Biochemist: How does a binder cover exposed leucines without stranding the amides and charges scattered among them? That is the problem on this DUF370 domain-containing protein from a Clostridiales bacterium, where the site spans helices, strands and loops.

The target sequence is: MFLHAGNNVSVRKKDIVGIFDLDSASLVKTTRSFLTIAQQEGRVVNISAELPKSFIVTECKQGVTVYISPISAATLAERSKEMYVESK

The starting nanobody is: EVQLQASGGGFVQPGGSLRLSCAASGSTISNLSMGWFRQAPGKEREFVSAIDSGPNGYSYYADSVKGRFTISRDNSKNTVYLQMNSLRAEDTATYYCAPTLGGVNLLGADYWGQGTQVTVSS

Predicted complex (target, then binder):
Amino acid sequence: MFLHAGNNVSVRKKDIVGIFDLDSASLVKTTRSFLTIAQQEGRVVNISAELPKSFIVTECKQGVTVYISPISAATLAERSKEMYVESK
Amino acid sequence: EVQLQASGGGFVQPGGSLRLSCAASGSTISNLSMGWFRQAPGKEREFVSAIDSGPNGYSYYADSVKGRFTISRDNSKNTVYLQMNSLRAEDTATYYCAPTLGGVNLLGADYWGQGTQVTVSS
Repeated sequence: MFLHAGNNVSVRKKDIVGIFDLDSASLVKTTRSFLTIAQQEGRVVNISAELPKSFIVTECKQGVTVYISPISAATLAERSKEMYVESK
Repeated sequence: EVQLQASGGGFVQPGGSLRLSCAASGSTISNLSMGWFRQAPGKEREFVSAIDSGPNGYSYYADSVKGRFTISRDNSKNTVYLQMNSLRAEDTATYYCAPTLGGVNLLGADYWGQGTQVTVSS
């Protein structure tokens, strides 16, 4: 089962660690540090030319990947039905 | 630890152009999305533009500047630019650069630096 994260990008629901609102989650210093490190390590996937609203953290055998989505965290969480939004 | 220096501001009449530069030192920014923000007197800081890293990078613009401003980067110089055309009085502000995702400053509110002043006056 896949979650459509915008444009032509889909992610496996089983790999989803969490779905986060970009504006609110970025208020937390540890979250900003995590995102910065993920960018520096090439683990961020930008989905669309539209201004991002959310990010999706995934984890699999190959490691952690962060998808930056123009779709709101609330909408993505609703689409997944099996994921809940974790505040940080 | 990255250090960012914004420059290129000045006084310009309406309809004029300026090019801002954001030079980084202490760390490479080639893998980072970078953005411009501005703060006018009596207003909160607002997002202006951002540019993603990587070969498929996107550029983003606030609605108020679309079609007039162009963001670019030169990774060989560790620098990001903002070309501002068709300037208006409402573009008057101090402009700041920072590593971003979307409209979010990844360094946090404490790491804006000095900025560069842009004044558009008739």

Structural biologist: Every structure and outcome here is computed, with each effect inferred from a model's assessment of the interface rather than measured. Numbering is sequential along each chain, not by an antibody scheme.

Biochemist: The first step is L106D, in the binder's CDR3, where the leucine rests against target Leu35.

Structural biologist: That is predicted to impair binding. No reliable pose emerges, but a carboxylate is probably a poor partner for a leucine.

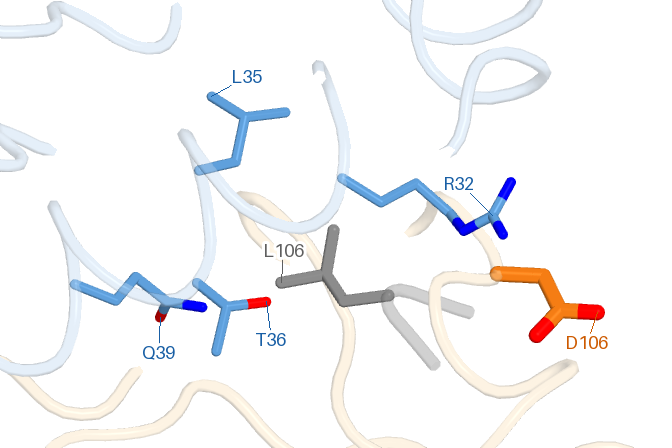
L106D laid onto the earlier pose near target Arg32, Leu35 and Thr36, with the old side chain gray, the new one orange and target residues blue. In every panel, a dashed line is a polar contact in that particular model; a bond that most other predictions lack is treated as absent in the text.

Biochemist: Back on the starting design, what about N31Y, T100Q and G102M? In CDR1, Asn31 lies against target Gln40 and hydrogen-bonds to its backbone. In CDR3, Thr100's backbone bonds to target Gln39, and Gly102 grazes target Leu22, Leu51 and Pro52.

Structural biologist: Predicted binding is weaker, and the placement is uncertain. All three side chains grow, so crowding is plausible, but I can't single one out.

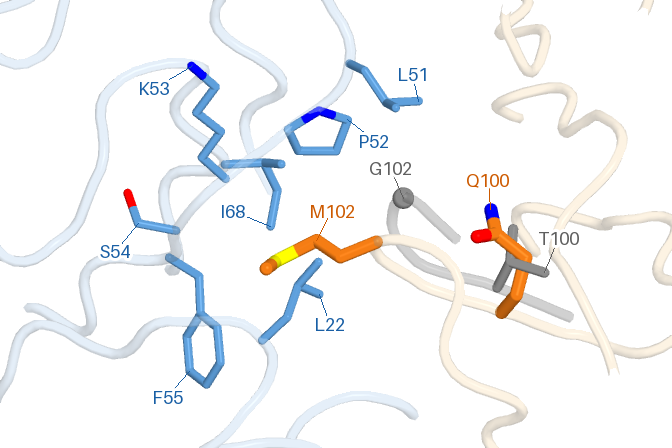
G102M and T100Q, with target Leu22, Leu51, Pro52 and Ile68.

Biochemist: And G102K alone, beside those same leucines and proline?

Structural biologist: It is predicted to be harmful, with no dependable pose. This nonpolar spot may lack room for a long side chain, and offers little to a charge.

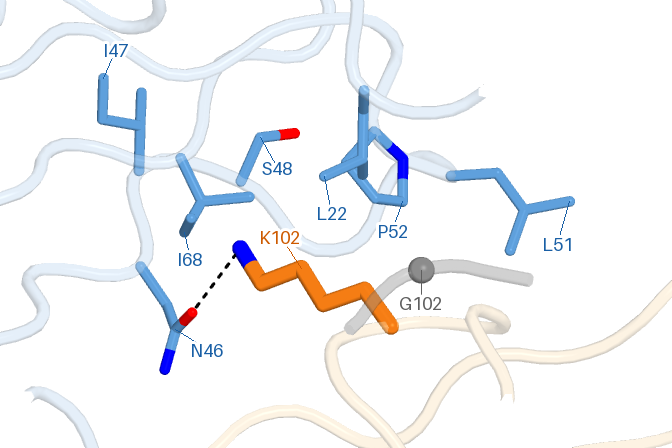
G102K, with target Leu22, Leu51 and Pro52.

Biochemist: Next come S33L and L101A. Ser33, in CDR1, hydrogen-bonds to target Gln39 through both backbone and side chain. Leu101, in CDR3, nestles among target Leu22, Leu35, Gln39 and Ile68.

Structural biologist: This is expected to be a much weaker binder. The model cannot place it convincingly. Losing either the hydroxyl or the hydrophobic bulk could be responsible.

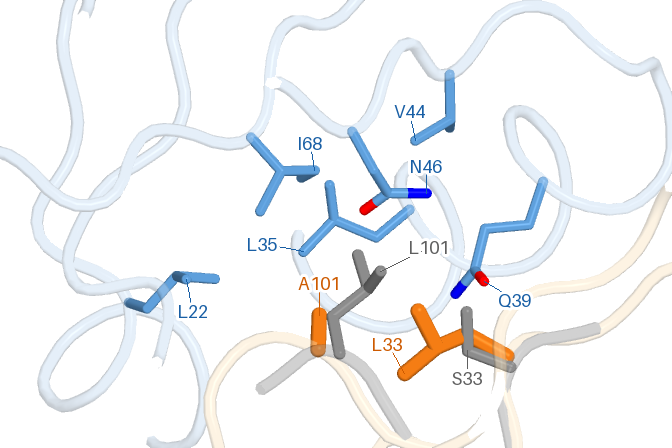
L101A and S33L, with target Leu22, Leu35, Gln39 and Ile68.

Biochemist: What about N105S with A109P, both in CDR3? Asn105 brushes target Arg32, and Ala109 has no consistent contact.

Structural biologist: The pair is predicted to improve binding and becomes the best design so far. Both new residues only skim Arg32, and binder Tyr58 stops leaning on target Ile47, so the contacts don't explain the gain. Proline might stiffen the loop.

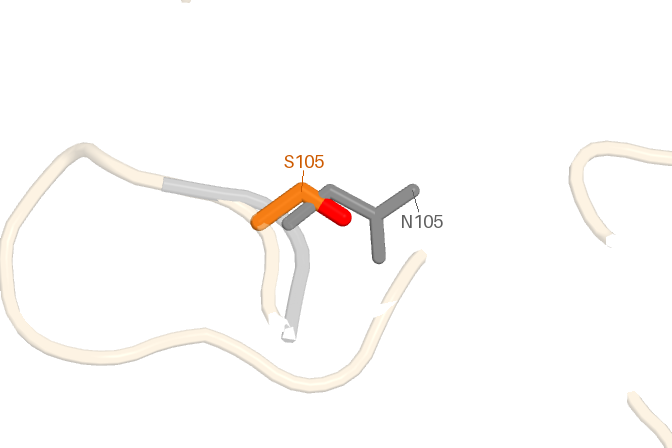
N105S, with no target residue near enough to be drawn.

Biochemist: On that design, CDR2's Asp52 hydrogen-bonds to target Asn46. What does D52T do?

Structural biologist: Predicted binding is stronger, so it carries forward. Threonine sits against Asn46 without the hydrogen bond, and binder Tyr58 regains its packing with Ile47. A compact, neutral residue may be easier to bury here than a carboxylate.

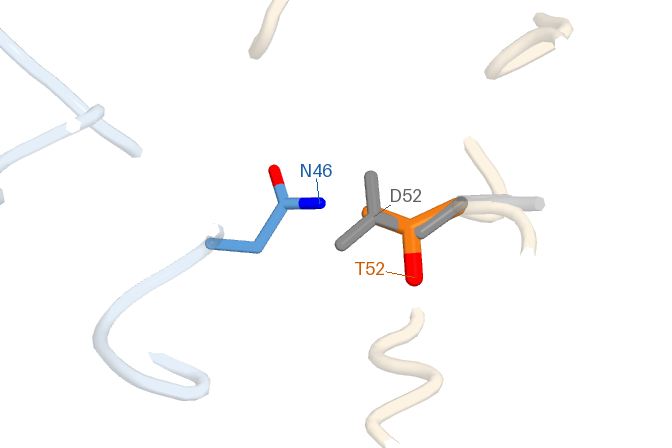
D52T, with target Asn46.

Biochemist: Now G102W and S105W. The glycine still grazes target Leu22, Leu51 and Pro52, and the serine grazes Arg32.

Structural biologist: Together they are predicted to be highly damaging, leaving no trustworthy pose. The indoles may simply not fit. Every larger residue tried at 102 accompanies a predicted loss, though only lysine appears alone.

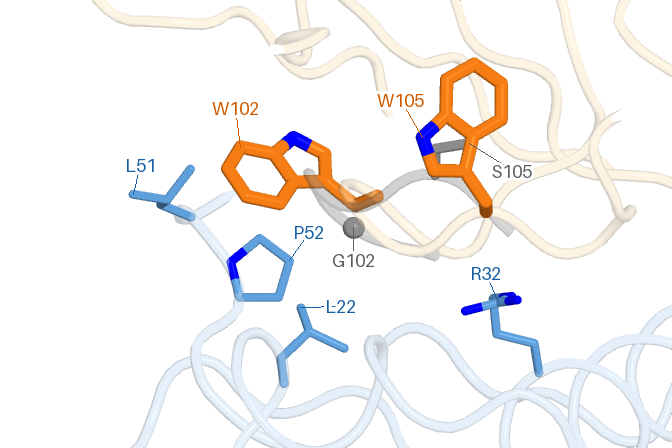
G102W and S105W, with target Leu22, Arg32, Leu51 and Pro52.

Biochemist: Consider S33N, T52D and Y58R. Ser33 holds target Gln39, and Thr52 meets Asn46. Tyr58, in CDR2, lies along target Asn46 through Ala49 and hydrogen-bonds to the backbone of Ile47.

Structural biologist: Predicted binding is far weaker, and the docking is unresolved. The step undoes the threonine gain and alters two hydrogen-bonding residues, so there are several suspects.

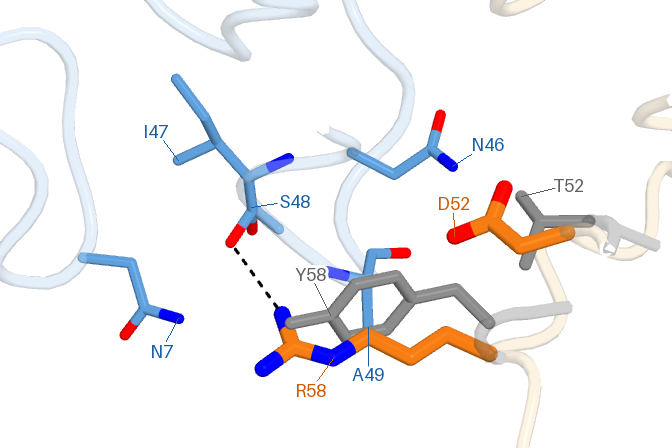
Y58R and T52D, with target Asn46, Ile47, Ser48 and Ala49.

Biochemist: What if the best design so far takes S33A and L106V, at the partners of target Gln39 and Leu35 respectively?

Structural biologist: That is predicted to impair binding severely. Ala33 keeps only the backbone bond to Gln39, while Val106 leaves Leu35 and just skirts Arg32 and Thr36. Binder Asn31 also loses its bond to Gln40, and Leu101 its contact with Leu22. Both the hydroxyl and the leucine's reach may matter, but this step can't separate them.

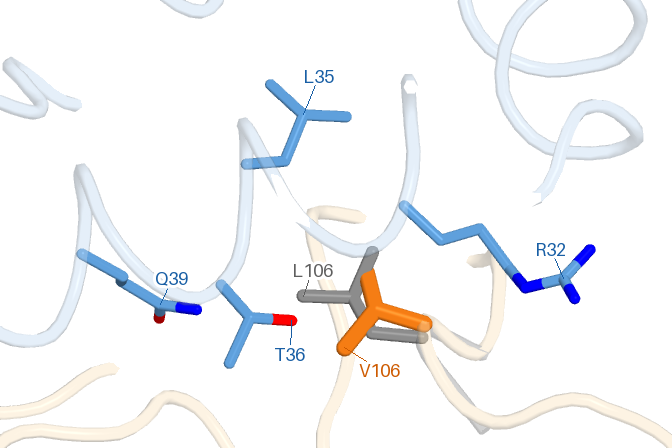
L106V, with target Arg32, Leu35 and Thr36.

Biochemist: Then there are N31Y, T52S and L101E. Asn31 bonds to target Gln40, Thr52 touches Asn46, and Leu101 sits among Leu22, Leu35 and Ile68.

Structural biologist: Expect a far weaker binder, without a credible pose. I suspect the charge placed in that hydrophobic cluster, though the other replacements may contribute.

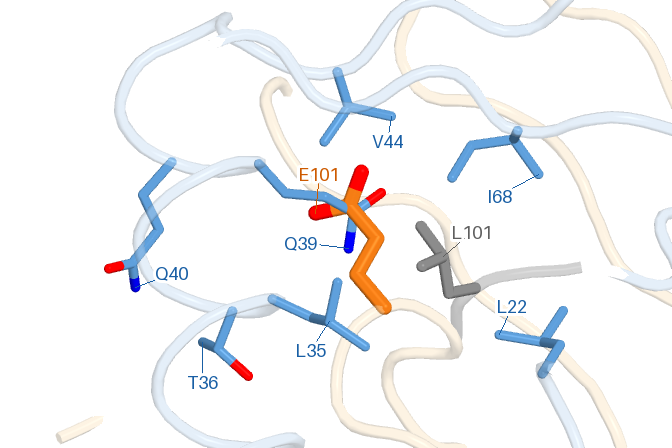
L101E laid onto the earlier pose, with target Leu22, Leu35, Val44 and Ile68.

Biochemist: How about N31L by itself, at the asparagine that bonds to target Gln40's backbone?

Structural biologist: It is predicted to be harmless, with essentially no change, and isn't kept. Leucine still lies against Gln40, which suggests the hydrogen bond is dispensable.

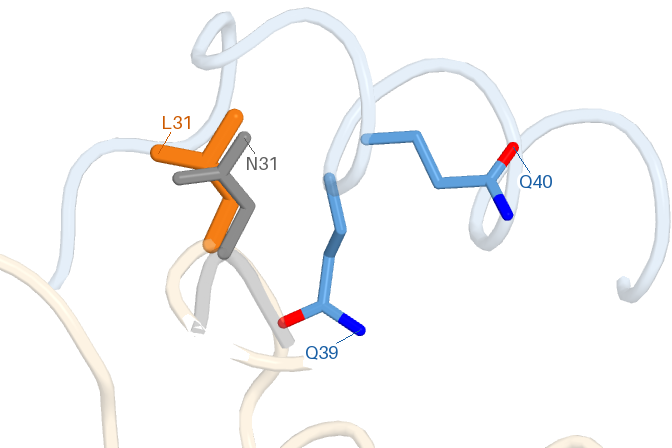
N31L, with target Gln39 and Gln40.

Biochemist: Take N31A, L32Q and L101I. Asn31 has that same bond, its CDR1 neighbour Leu32 covers target Gln39 and Gln40, and Leu101 contacts Leu22, Leu35 and Ile68.

Structural biologist: This set is predicted to be advantageous and becomes the best design so far. Ala31 makes only glancing contact, and Gln32 rests on Gln40. Ile101 keeps leucine's partners and adds target Gln39 and Val44, while binder Leu106 now reaches Arg32. Isoleucine's branching may fit the patch better, but the credit belongs to the set.

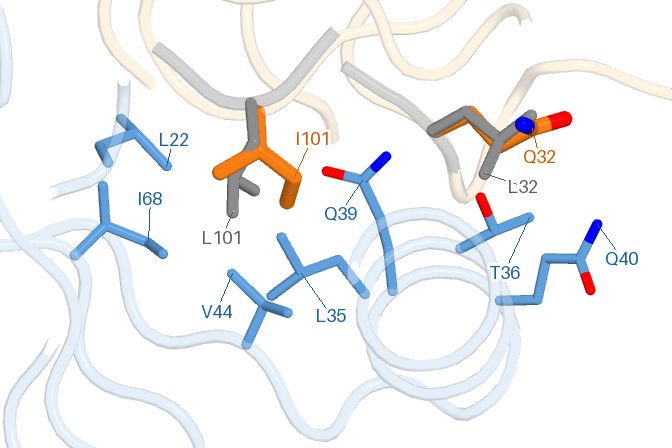
L101I and L32Q, with target Leu22, Leu35, Gln40, Val44 and Ile68.

Biochemist: From there, what of Y58R, L107F and G108D? Tyr58 lines target Asn46 through Ala49, and the two CDR3 residues lightly touch Arg32.

Structural biologist: They are predicted to be very harmful. Asp108 forms a salt bridge with Arg32, and Phe107 remains marginal. Arg58 keeps only Ser48 and loses the bond to Ile47. An exposed ion pair probably cannot repay the loss of the ring's broad contact.

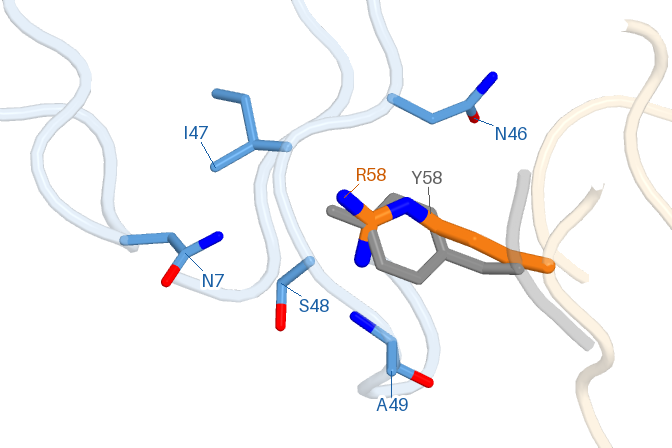
Y58R, with target Asn46, Ile47, Ser48 and Ala49.

Biochemist: And Y58T with G103N? The tyrosine is as before, and Gly103, in CDR3, brushes target Leu51.

Structural biologist: Predicted binding is weaker. Asn103 settles against Leu51, but Thr58 reaches only Ala49. Binder Val104 also loses target Asp23, and Leu106 loses Arg32. Threonine seems too short to span that stretch, though Asn103 may also shift CDR3.

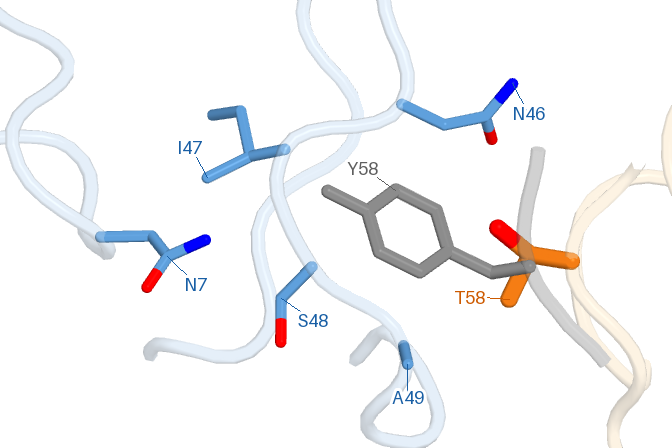
Y58T, with target Asn46, Ile47, Ser48 and Ala49.

Biochemist: Suppose Y58R comes with I101L. Tyr58 spans target Asn46 through Ala49, and Ile101 contacts Leu22, Leu35, Gln39, Val44 and Ile68.

Structural biologist: That is expected to be a much weaker binder. Arg58 touches just Ser48 and Ala49, Leu101 gives up Leu22 and Gln39, and binder Leu106 slips off Arg32. Since leucine serves at 101 in earlier designs, arginine is the likelier main cause.

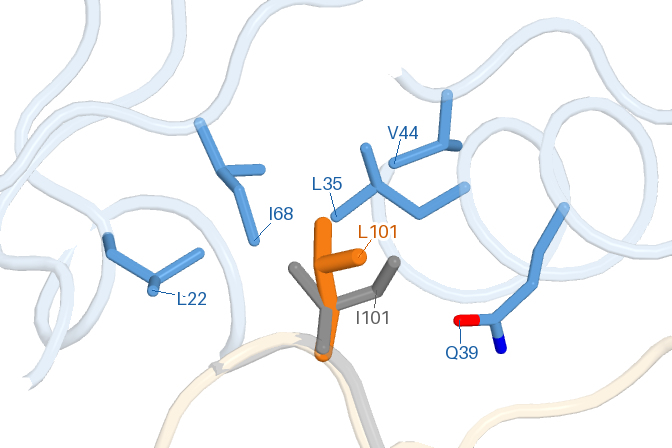
I101L, with target Leu22, Leu35, Gln39, Val44 and Ile68.

Biochemist: What does S33K do alone, at the serine bonded to target Gln39?

Structural biologist: It is predicted to be severely damaging, and no pose is convincing. Lysine probably can't fit where a short hydroxyl meets the amide. Leucine, asparagine and alanine here also accompany large predicted losses, albeit alongside other replacements.

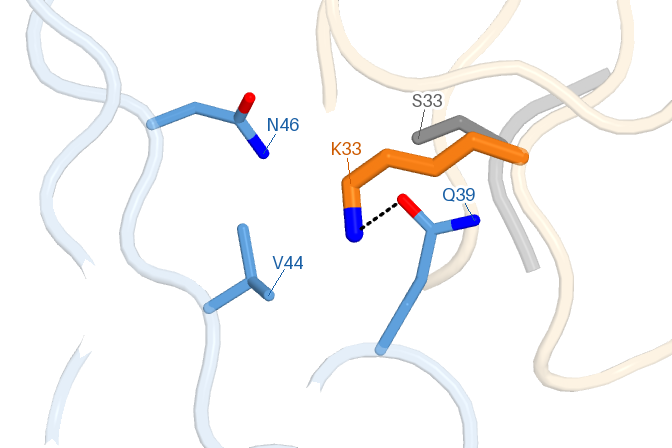
S33K, with target Gln39, Val44 and Asn46.

Biochemist: Which design comes out best overall?

Structural biologist: The one carrying N31A, L32Q, D52T, L101I, N105S and A109P. Its predicted binding is far stronger than the starting design's, although the modelled interface is only moderately confident.

Its sequence is: EVQLQASGGGFVQPGGSLRLSCAASGSTISAQSMGWFRQAPGKEREFVSAITSGPNGYSYYADSVKGRFTISRDNSKNTVYLQMNSLRAEDTATYYCAPTIGGVSLLGPDYWGQGTQVTVSS

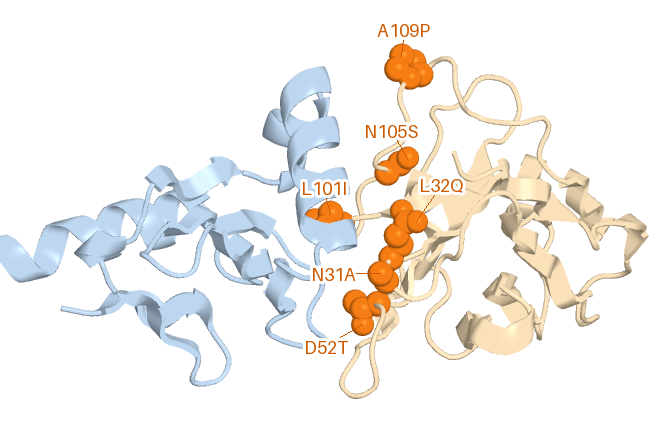
The whole final complex, with the target pale blue, the binder pale orange and side chains that differ from the start as orange spheres.

Biochemist: So what does this target want from a binder?

Structural biologist: The predictions favor a branched hydrophobe at binder position 101, with isoleucine meeting target Leu22, Leu35, Val44 and Ile68, and a leucine at 106 over Leu35. Target Gln39 is best met by serine at 33, supported by the backbone of Thr100. Along the target's Asn46 to Pro52 stretch, they favor neutral threonine at 52 and tyrosine at 58. Framework Phe47 and Tyr60 also contact that stretch, and Val104 covers target Leu22, Asp23 and Ser26, though none of these three is varied.

Position 31 looks forgiving, and serine at 105 with proline at 109 is favored as a pair. The predictions argue against charge at 101 or 106, enlarging Gly102, replacing Ser33, and giving up Tyr58's ring, even when a salt bridge forms elsewhere.